Side-chain swaps in a nanobody against dihydropteroate synthase

The target is dihydropteroate synthase from Verrucomicrobiota.

Target sequence: MLDFARAGHFPVILMHGIAHELPEEEAHPSAAIANWLTSHIAQIGISPERIVIDPGIGFGTTRPQDAAILADLDPLLELGLPVLIGLSRKRVVRHLYPDADRDQASAVLAHAAWRNGAAILRLHELQPLQQILAQKN

Starting nanobody, numbered sequentially along the chain: EVQLVESGGGLVQAGESLRLSCAASGSISSYNRLGWYRQPPGKQREGVAAIINDERLKYAESVKGRFAISKANAKNTVYLQMNSLRPEDTAVYYCKVNRLLEQYWGQGTQVTVSS

Backbone model:
């Protein structure tokens, strides 16, 4: 019942971004971002039923922080809101898979994010992900 | 608001199995995260297993292959099957559900694994 279609109306995407950069020494970036999103939602008063949260991979975060967010979505998922993962900056993809084809690596990473609990994926190239999904049974 | 009541805890010997149940007072099908947590003696509460968006299962590394989370929507119940129990699995086990910035906890059930 928490899928995108349940809202019956357009969703509102709230993204952690450059205006609130994480300290470089922040070791638990998913938790820090979840705390910020919770506080921000409370301030703007949007009904939670309309909210999709986005940790903002590559926006106000270091590459190691981006990787840590992707490895541990639980603090975001514990908000009980749909999580969107966008890999549009591609620097974290190159950081994690420096020798792989970037479109293929992006698809593998996006598929991992989906398996880890992401409800929505935003990608530039969809064909490699379609190939992965067709092979999974 | 939902109420959660855990059951199935107890004293067992290492290598044995237990099945925990978490009975909810209302529908669990609307929650995007259903989970089990545990608090070992003298330690902070830690995540054990979760069902996310009705289909993705996640486990703490220390329990993978031994524990299995499941649910029965018709019974409004979440389960944790715990096999091959070890003394380090000794903890109070809590059920938790999350939706729409709300979280609800059960009261906990004690699991004690003797060597």
């Amino acid at each position: 019942m928490l899928d995108f279609a349940r809202a019956g109306h357009f969703p509102v995407i709230l993204m952690h971004g450059i205006a609130h950069e994480l300290p470089e020494e922040e070791a638990h970036p998913s938790a820090a971002i979840a705390n910020w999103l919770t506080s921000h939602i409370a301030q703007i008063g949007i009904s939670p039923e309309r909210i999709v949260i986005d940790p903002g991979i590559g926006f106000g975060t270091t590459r190691p922080q981006d990787a840590a967010i992707l490895a541990d979505l639980d603090p975001l998922l514990e908000l009980g809101l749909p999580v969107l993962i966008g890999l549009s900056r591609k620097r974290v993809v190159r950081h994690l898979y420096p020798d792989a084809d970037r479109d293929q690596a992006s698809a593998v990473l996006a598929h991992a994010a989906w398996r880890n609990g992401a409800a929505i994926l935003r990608l530039h190239e969809l064909q490699p992900l379609q190939q992965i999904l067709a092979q999974k049974n | 608001e939902v109420q959660l009541v855990e059951s199935g805890g107890g004293l067992v010997q290492a290598g044995e199995s237990l099945r925990l149940s978490c009975a909810a007072s209302g529908s669990i099908s609307s929650y995007n995260r259903l989970g089990w947590y545990r608090q070992p003696p003298g330690k902070q509460r830690e995540g054990v297993a979760a069902i996310i968006n009705d289909e993705r299962l996640k486990y703490a590394e220390s329990v993978k292959g031994r524990f299995a989370i499941s649910k029965a929507n018709a019974k409004n119940t979440v389960y944790l099957q715990m096999n091959s129990l070890r003394p380090e699995d000794t903890a109070v086990y809590y059920c938790k559900v999350n939706r729409l910035l709300e979280q609800y906890w059960g009261q906990g059930t004690q699991v004690t694994v003797s060597s």

All structures and binding effects here are inferred by computation, not measured.

The first variant puts leucine in place of the nanobody's Asn32 and tryptophan in place of Arg33, both in CDR1. From what the model says, the pair likely enhances binding. Asn32 rests against target Gly80, whereas leucine also reaches Leu81 and Pro82. Tryptophan gives up arginine's salt bridge to target Glu78, but still covers Leu77 and Glu78 and extends to Asp74. Broader packing seems to outweigh the lost charge pair. This variant becomes the parent sequence, on which further swaps are made.

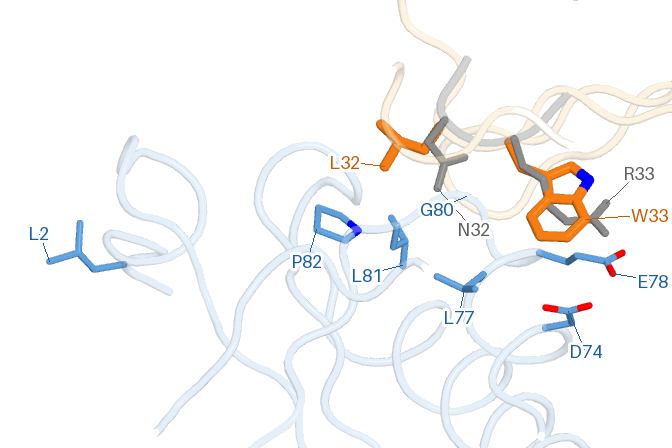
Leucine in place of Asn32 and tryptophan in place of Arg33, old side chains gray and new ones orange, with target Asp74, Leu77, Glu78 and Gly80 to Pro82 in blue. Here and below, any dashes link polar atoms that lie close in one sampled model; the discussion ignores those that don't recur across predictions.

Next come lysine in place of Trp33, tyrosine in place of Arg56 and methionine in place of Leu100. As far as binding the target goes, the combination is predicted to be strongly detrimental. In the parent sequence, Arg56 in CDR2 hydrogen-bonds to the target backbone at Trp114 and Ala118, and Leu100 in CDR3 lies against target Pro48 and Glu49. With all three loops altered, the variant has no reliable placement, and no single swap can be blamed.

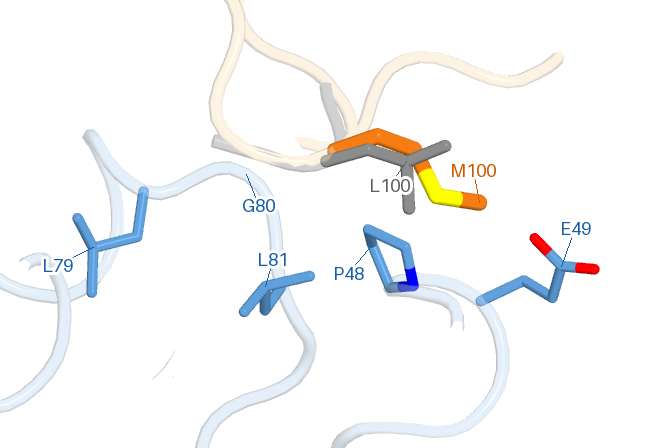
Methionine in place of Leu100, near target Pro48, Glu49 and Gly80.

With serine in place of Asn98 and tyrosine in place of Leu101, both in CDR3, predicted affinity stands below that of the parent sequence. Serine keeps the hydrogen bond to the backbone of target Glu78 but loses the packing there. Tyrosine retains the backbone bond to target Leu79 and contact with Ile41, yet trades packing against Leu79 and Leu81 for Pro48. A polar-tipped ring may suit this aliphatic patch less well than leucine.

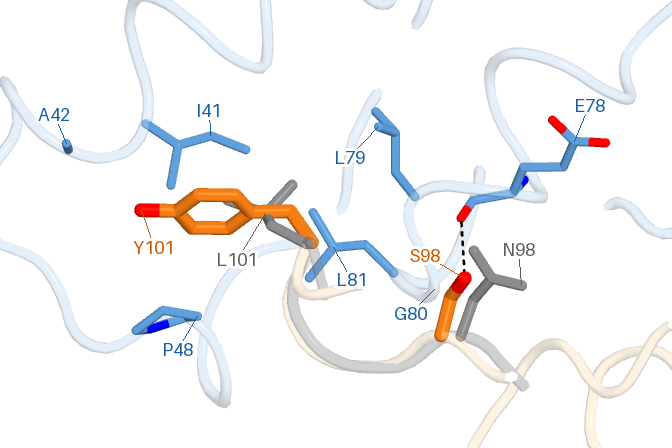
Serine in place of Asn98 and tyrosine in place of Leu101, with target Ile41, Pro48, Glu78 and Leu79.

Take tyrosine in place of Glu55, serine in place of Arg99 and lysine in place of Leu100. The model suggests that these likely diminish binding. Unlike Glu55, tyrosine engages target Trp114, Arg115 and Gly117, while the binder's Arg56 leaves Trp114 for Asp74 and Asn116. Lysine gains a salt bridge to target Glu49 but loses Pro48, and position 99 stays peripheral. New contacts may not repay the ones they displace.

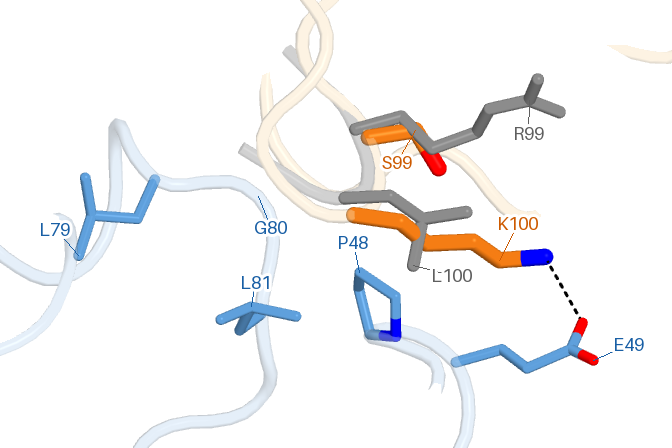
Serine in place of Arg99 and lysine in place of Leu100, with target Pro48, Glu49, Leu79 and Gly80.

Histidine in place of Ile52, with asparagine in place of Arg99, is computed to be very detrimental to binding. Ile52 in CDR2 sits against target Leu77 and Gly117, whereas Arg99 only grazes Leu79 and Gly80. A polar ring fitting poorly at 52 is a plausible cause, but the variant's structure is too uncertain to confirm it.

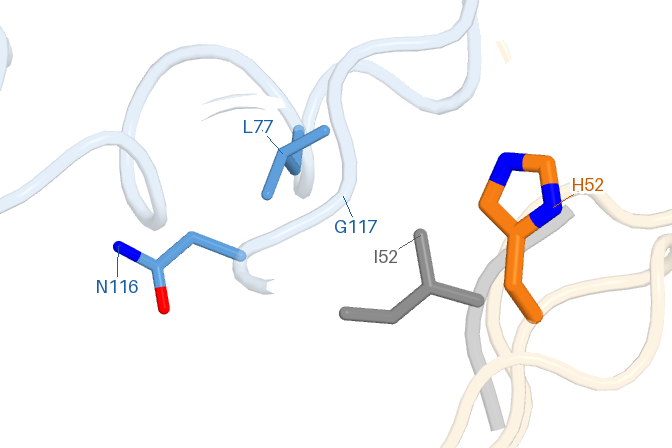
Histidine in place of Ile52, overlaid on the parent's pose beside target Leu77, Asn116 and Gly117.

Another variant has tyrosine in place of both Trp33 and Arg56, and arginine in place of Asn98. Its expected affinity stands far below the parent's. The replaced residues contact the target's Asp74 to Glu78 stretch and the backbone at Trp114 and Ala118. Disturbing both regions may be too much, although no dependable complex emerges to show what the new side chains do.

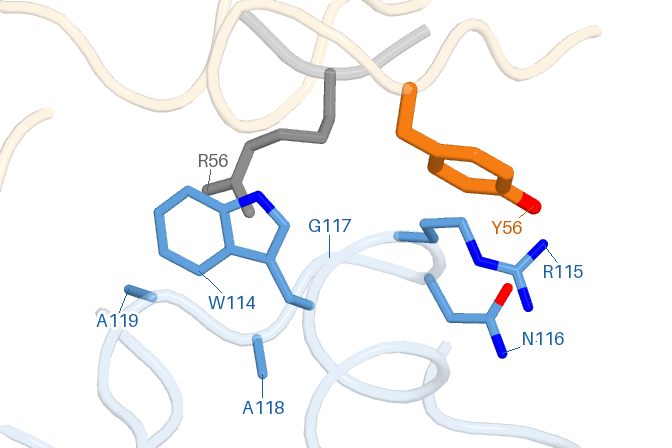
Tyrosine in place of Arg56, beside target Trp114 to Ala119.

Now consider valine in place of Trp33 and isoleucine in place of Leu101. According to the model, they likely diminish binding sharply. Valine is probably too small to span target Asp74, Leu77 and Glu78 as tryptophan does, and isoleucine branches differently from the leucine lying against target Ile41, Leu79 and Leu81. The new contacts cannot be established, but staying hydrophobic is apparently not enough.

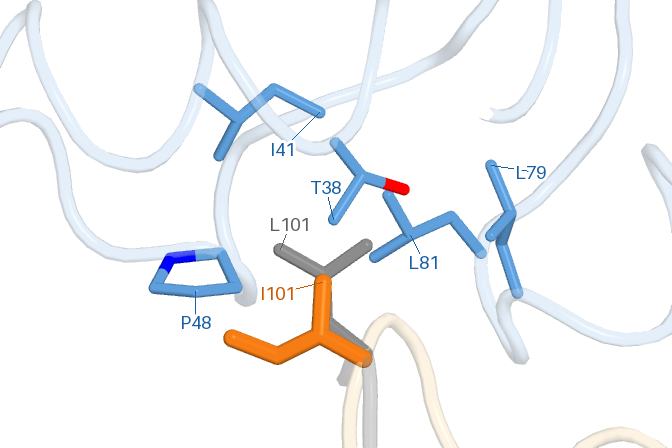
Isoleucine in place of Leu101, overlaid on the parent's pose among target Ile41, Pro48, Leu79 and Leu81.

For predicted binding, alanine in place of Leu32 with threonine in place of Asn98 is about neutral. Alanine loses target Leu81 and Pro82 and only brushes Gly80. Threonine preserves asparagine's contacts with target Glu78 and adds Leu79, while the binder's Arg56 exchanges target Trp114 for a salt bridge to Asp74. Gains and losses may cancel, and the parent sequence is retained.

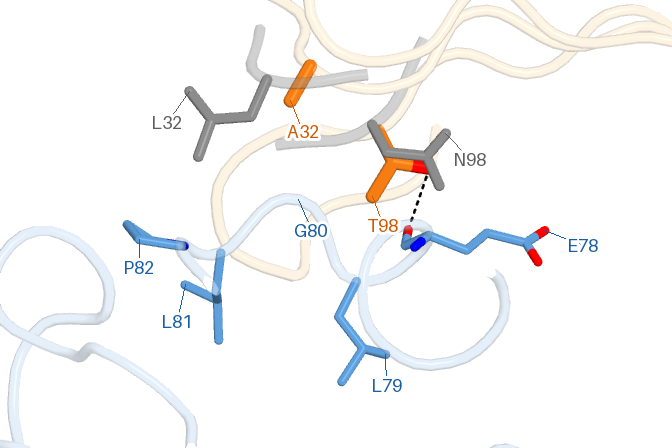
Alanine in place of Leu32 and threonine in place of Asn98, along target Glu78 to Pro82.

With isoleucine in place of Leu32 and arginine in place of Ile52, computed affinity stands far below that of the parent sequence. Leu32 covers target Gly80 to Pro82, and Ile52 meets Leu77 and Gly117. The variant cannot be positioned with confidence, but as with histidine, a larger, polar residue at 52 may be hard to accommodate.

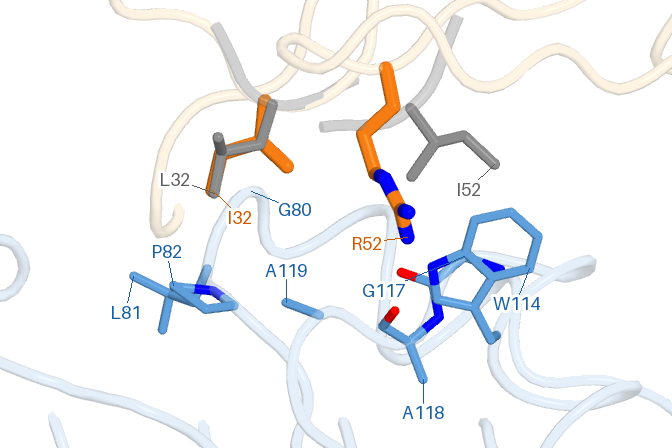
Isoleucine in place of Leu32 and arginine in place of Ile52, overlaid on the parent's pose near target Gly80 to Pro82 and Gly117.

The next swaps are arginine in place of Leu32 and aspartate in place of Glu55. From what the model says, they likely enhance binding greatly. Arginine lies against target Gly80, Leu81 and Pro82 just as leucine does, a reminder that its long stem can pack. Neither acid at 55 holds a steady target contact, so the contacts do not explain the gain. Both swaps enter the parent sequence.

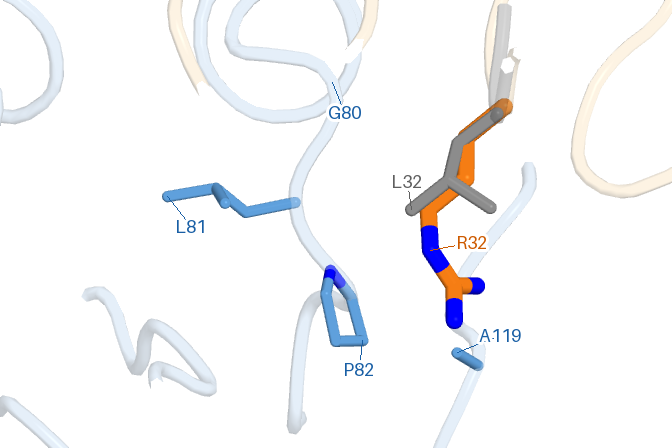
Arginine in place of Leu32, with target Gly80, Leu81, Pro82 and Ala119.

Threonine in place of Asn53, arginine in place of Asn98 and asparagine in place of Arg99 are together highly detrimental to modelled binding. Hydrogen bonds to the target backbone disappear, from Asn53 to Gly117 and from Asn98 to Glu78, while position 99 remains marginal. The nanobody shifts, and its Arg32 loses target Leu81 and Pro82. A new salt bridge from Arg98 to target Glu78 apparently cannot compensate.

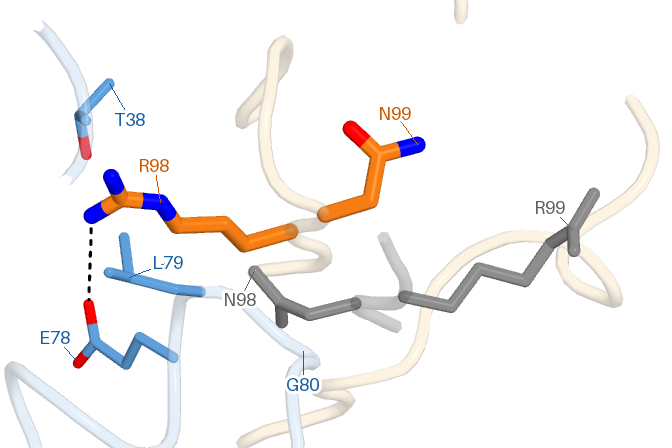
Arginine in place of Asn98 and asparagine in place of Arg99, near target Glu78, Leu79 and Gly80.

With glycine in place of Leu100 and valine in place of Leu101, predicted affinity falls far below the parent's. Glycine has no side chain to cover target Pro48 and Glu49, and its backbone bond goes to Leu79 instead of Gly80. Valine reaches only target Ile41 and Ala42, losing leucine's backbone bond and much of its packing. Shrinking both residues seems to put CDR3 out of step with the target backbone.

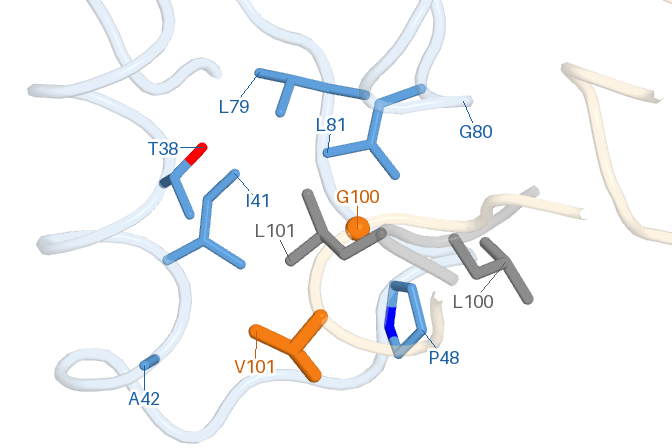
Glycine in place of Leu100 and valine in place of Leu101, with target Ile41, Ala42, Pro48 and Leu79.

Consider methionine in place of Arg32, histidine in place of Ile52 and arginine in place of Leu100. The model indicates that they likely weaken binding severely. The original residues meet the target around Pro82, Leu77 and Pro48, respectively, and no trustworthy arrangement is found for their replacements. Histidine at 52 is again a suspect, though it is not tested alone.

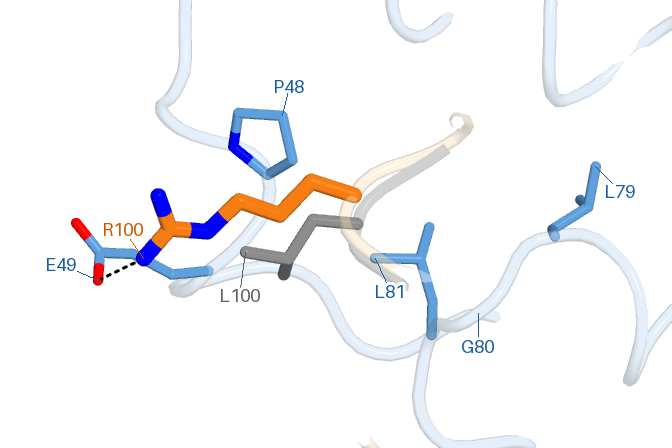
Arginine in place of Leu100, near target Pro48, Glu49 and Gly80.

As far as binding goes, glutamate in place of Arg56 with histidine in place of Arg99 is predicted to be strongly detrimental. Arg56 bonds to the backbone of target Trp114 and Ala118 and lies across Trp114, Arg115 and Gly117. Glutamate, which cannot donate hydrogen bonds to backbone carbonyls, keeps only the Arg115 contact. Position 99 skims the target either way, so the loss probably arises at 56.

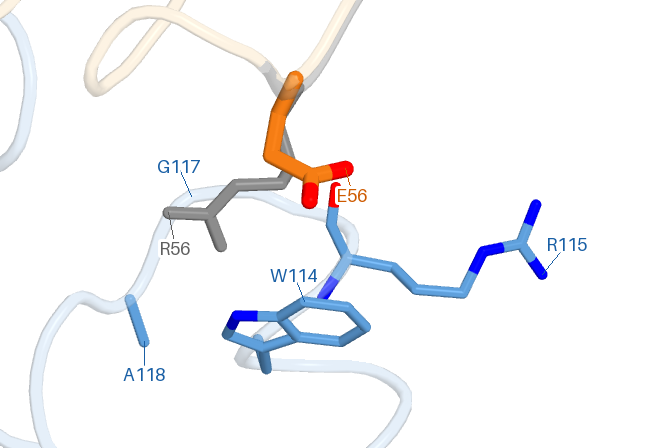
Glutamate in place of Arg56, with target Trp114, Arg115, Gly117 and Ala118.

With valine in place of Ile52, threonine in place of Asn98 and asparagine in place of Leu100, expected affinity stands above that of the parent sequence. Valine still meets target Leu77 and Gly117, and the binder's Lys58 now reaches Leu77 too. Threonine adds packing against target Leu79 and Gly80, and asparagine adds Leu81, each preserving its predecessor's contacts. The benefit may come from extending packing without sacrificing hydrogen bonds. All three swaps are carried forward.

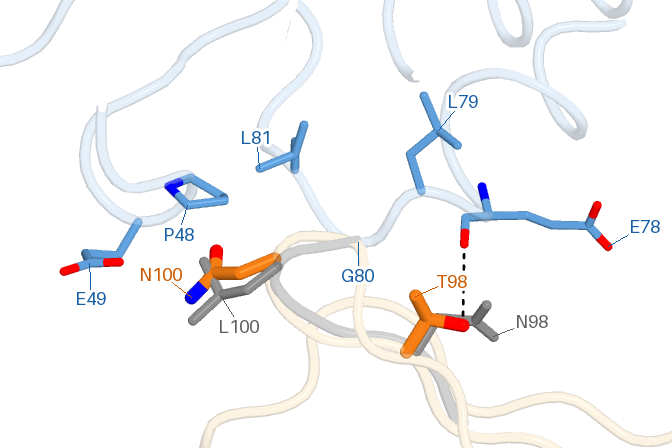
Threonine in place of Asn98 and asparagine in place of Leu100, with target Pro48, Glu49 and Glu78 to Leu81.

Isoleucine in place of Val52 and serine in place of Lys58 likely diminish binding, by the model's account. Lys58 in CDR2 forms a salt bridge with target Asp74, touches Leu77 and bonds to the backbone of Asn116, whereas short, uncharged serine scarcely reaches Asp74. Isoleucine keeps target Leu77 but not Gly117, and the binder's Trp33 loses Asp74. Since earlier parents carry isoleucine, losing lysine is the likelier cause.

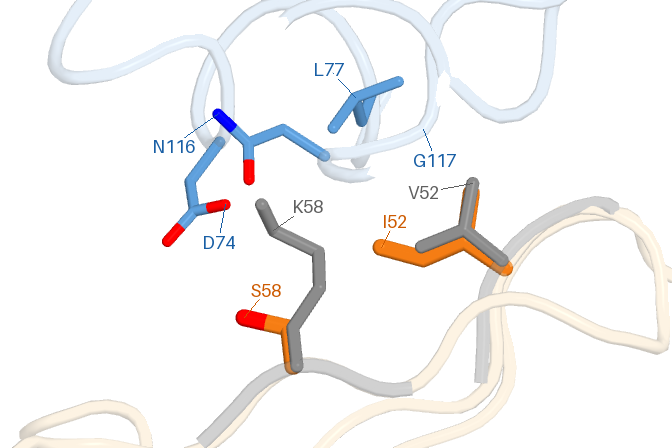
Isoleucine in place of Val52 and serine in place of Lys58, with target Asp74, Leu77, Asn116 and Gly117.

Leucine in place of Arg32 with phenylalanine in place of Leu101 is very detrimental to predicted binding. The nanobody moves, and position 32 loses its hold on target Gly80 to Pro82. Phenylalanine leaves the hydrophobic patch that Leu101 occupies and merely grazes target Ile120. As with tyrosine, an aromatic ring may be the wrong shape for that patch.

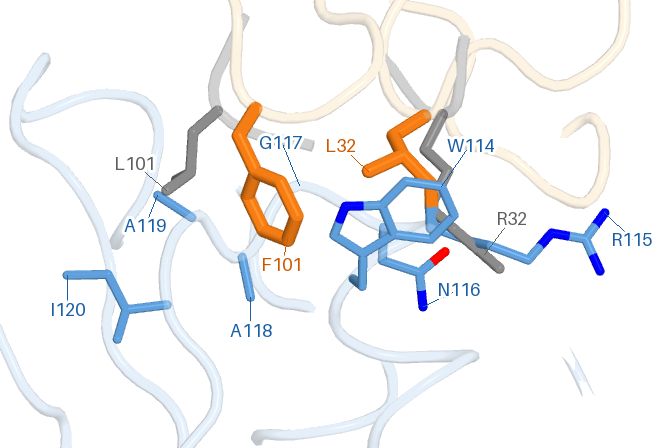
Leucine in place of Arg32 and phenylalanine in place of Leu101, with the parent overlaid on the new pose near target Trp114 to Ile120.

With arginine in place of Trp33 and tyrosine in place of Lys96, computed affinity stands far below the parent's. Arginine keeps contact with target Leu77 and Glu78 and forms a salt bridge to Asp74. In CDR3, however, tyrosine offers nothing for the lost salt bridge from Lys96 to target Glu78, and the binder's Thr98 lets go of Glu78 as well. Stripping that glutamate of partners plausibly explains much of the drop.

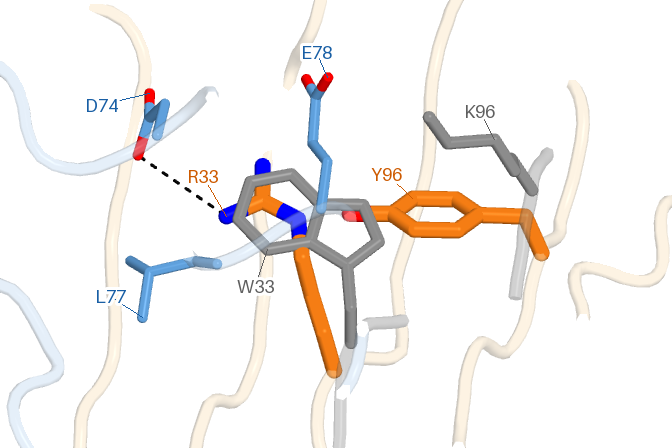
Arginine in place of Trp33 and tyrosine in place of Lys96, with target Asp74, Leu77 and Glu78.

The best design overall differs from the start by carrying Arg32, Trp33, Val52, Asp55, Thr98 and Asn100. It is predicted to bind far better, and its interface is modelled with confidence.

Final sequence: EVQLVESGGGLVQAGESLRLSCAASGSISSYRWLGWYRQPPGKQREGVAAIVNDDRLKYAESVKGRFAISKANAKNTVYLQMNSLRPEDTAVYYCKVTRNLEQYWGQGTQVTVSS

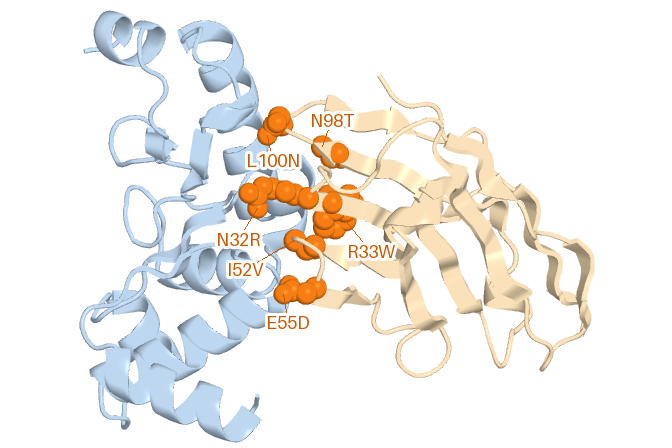
The whole final complex, with the target pale blue, the nanobody pale orange and side chains that differ from the start as orange spheres.

The predictions favor a binder that surrounds the target's acidic Asp74 to Glu78 stretch, with a broad tryptophan at 33, lysines at 58 and 96 for salt bridges, and framework Tyr37 hydrogen-bonding to Glu78. They also favor hydrogen bonds to the target backbone, from Asn53 and Arg56 around Trp114 to Ala118 and from a compact polar residue at 98, such as threonine, at Glu78.

For packing, the preferred binder has a small branched aliphatic residue at 52, arginine at 32 along target Gly80 to Pro82, and leucine at 101 against target Ile41, Pro48, Leu79 and Leu81. Asparagine or leucine at 100 covers target Pro48 and Glu49, while the backbone at 100 and 101 pairs with target Gly80 and Leu79.

Because the swaps come in groups, each preference is an inference. Within that limit, the predictions argue against bulky polar residues at 52, replacing Trp33, Arg56 or Leu101, removing either lysine, and gaining a new salt bridge at the expense of existing packing and backbone hydrogen bonds.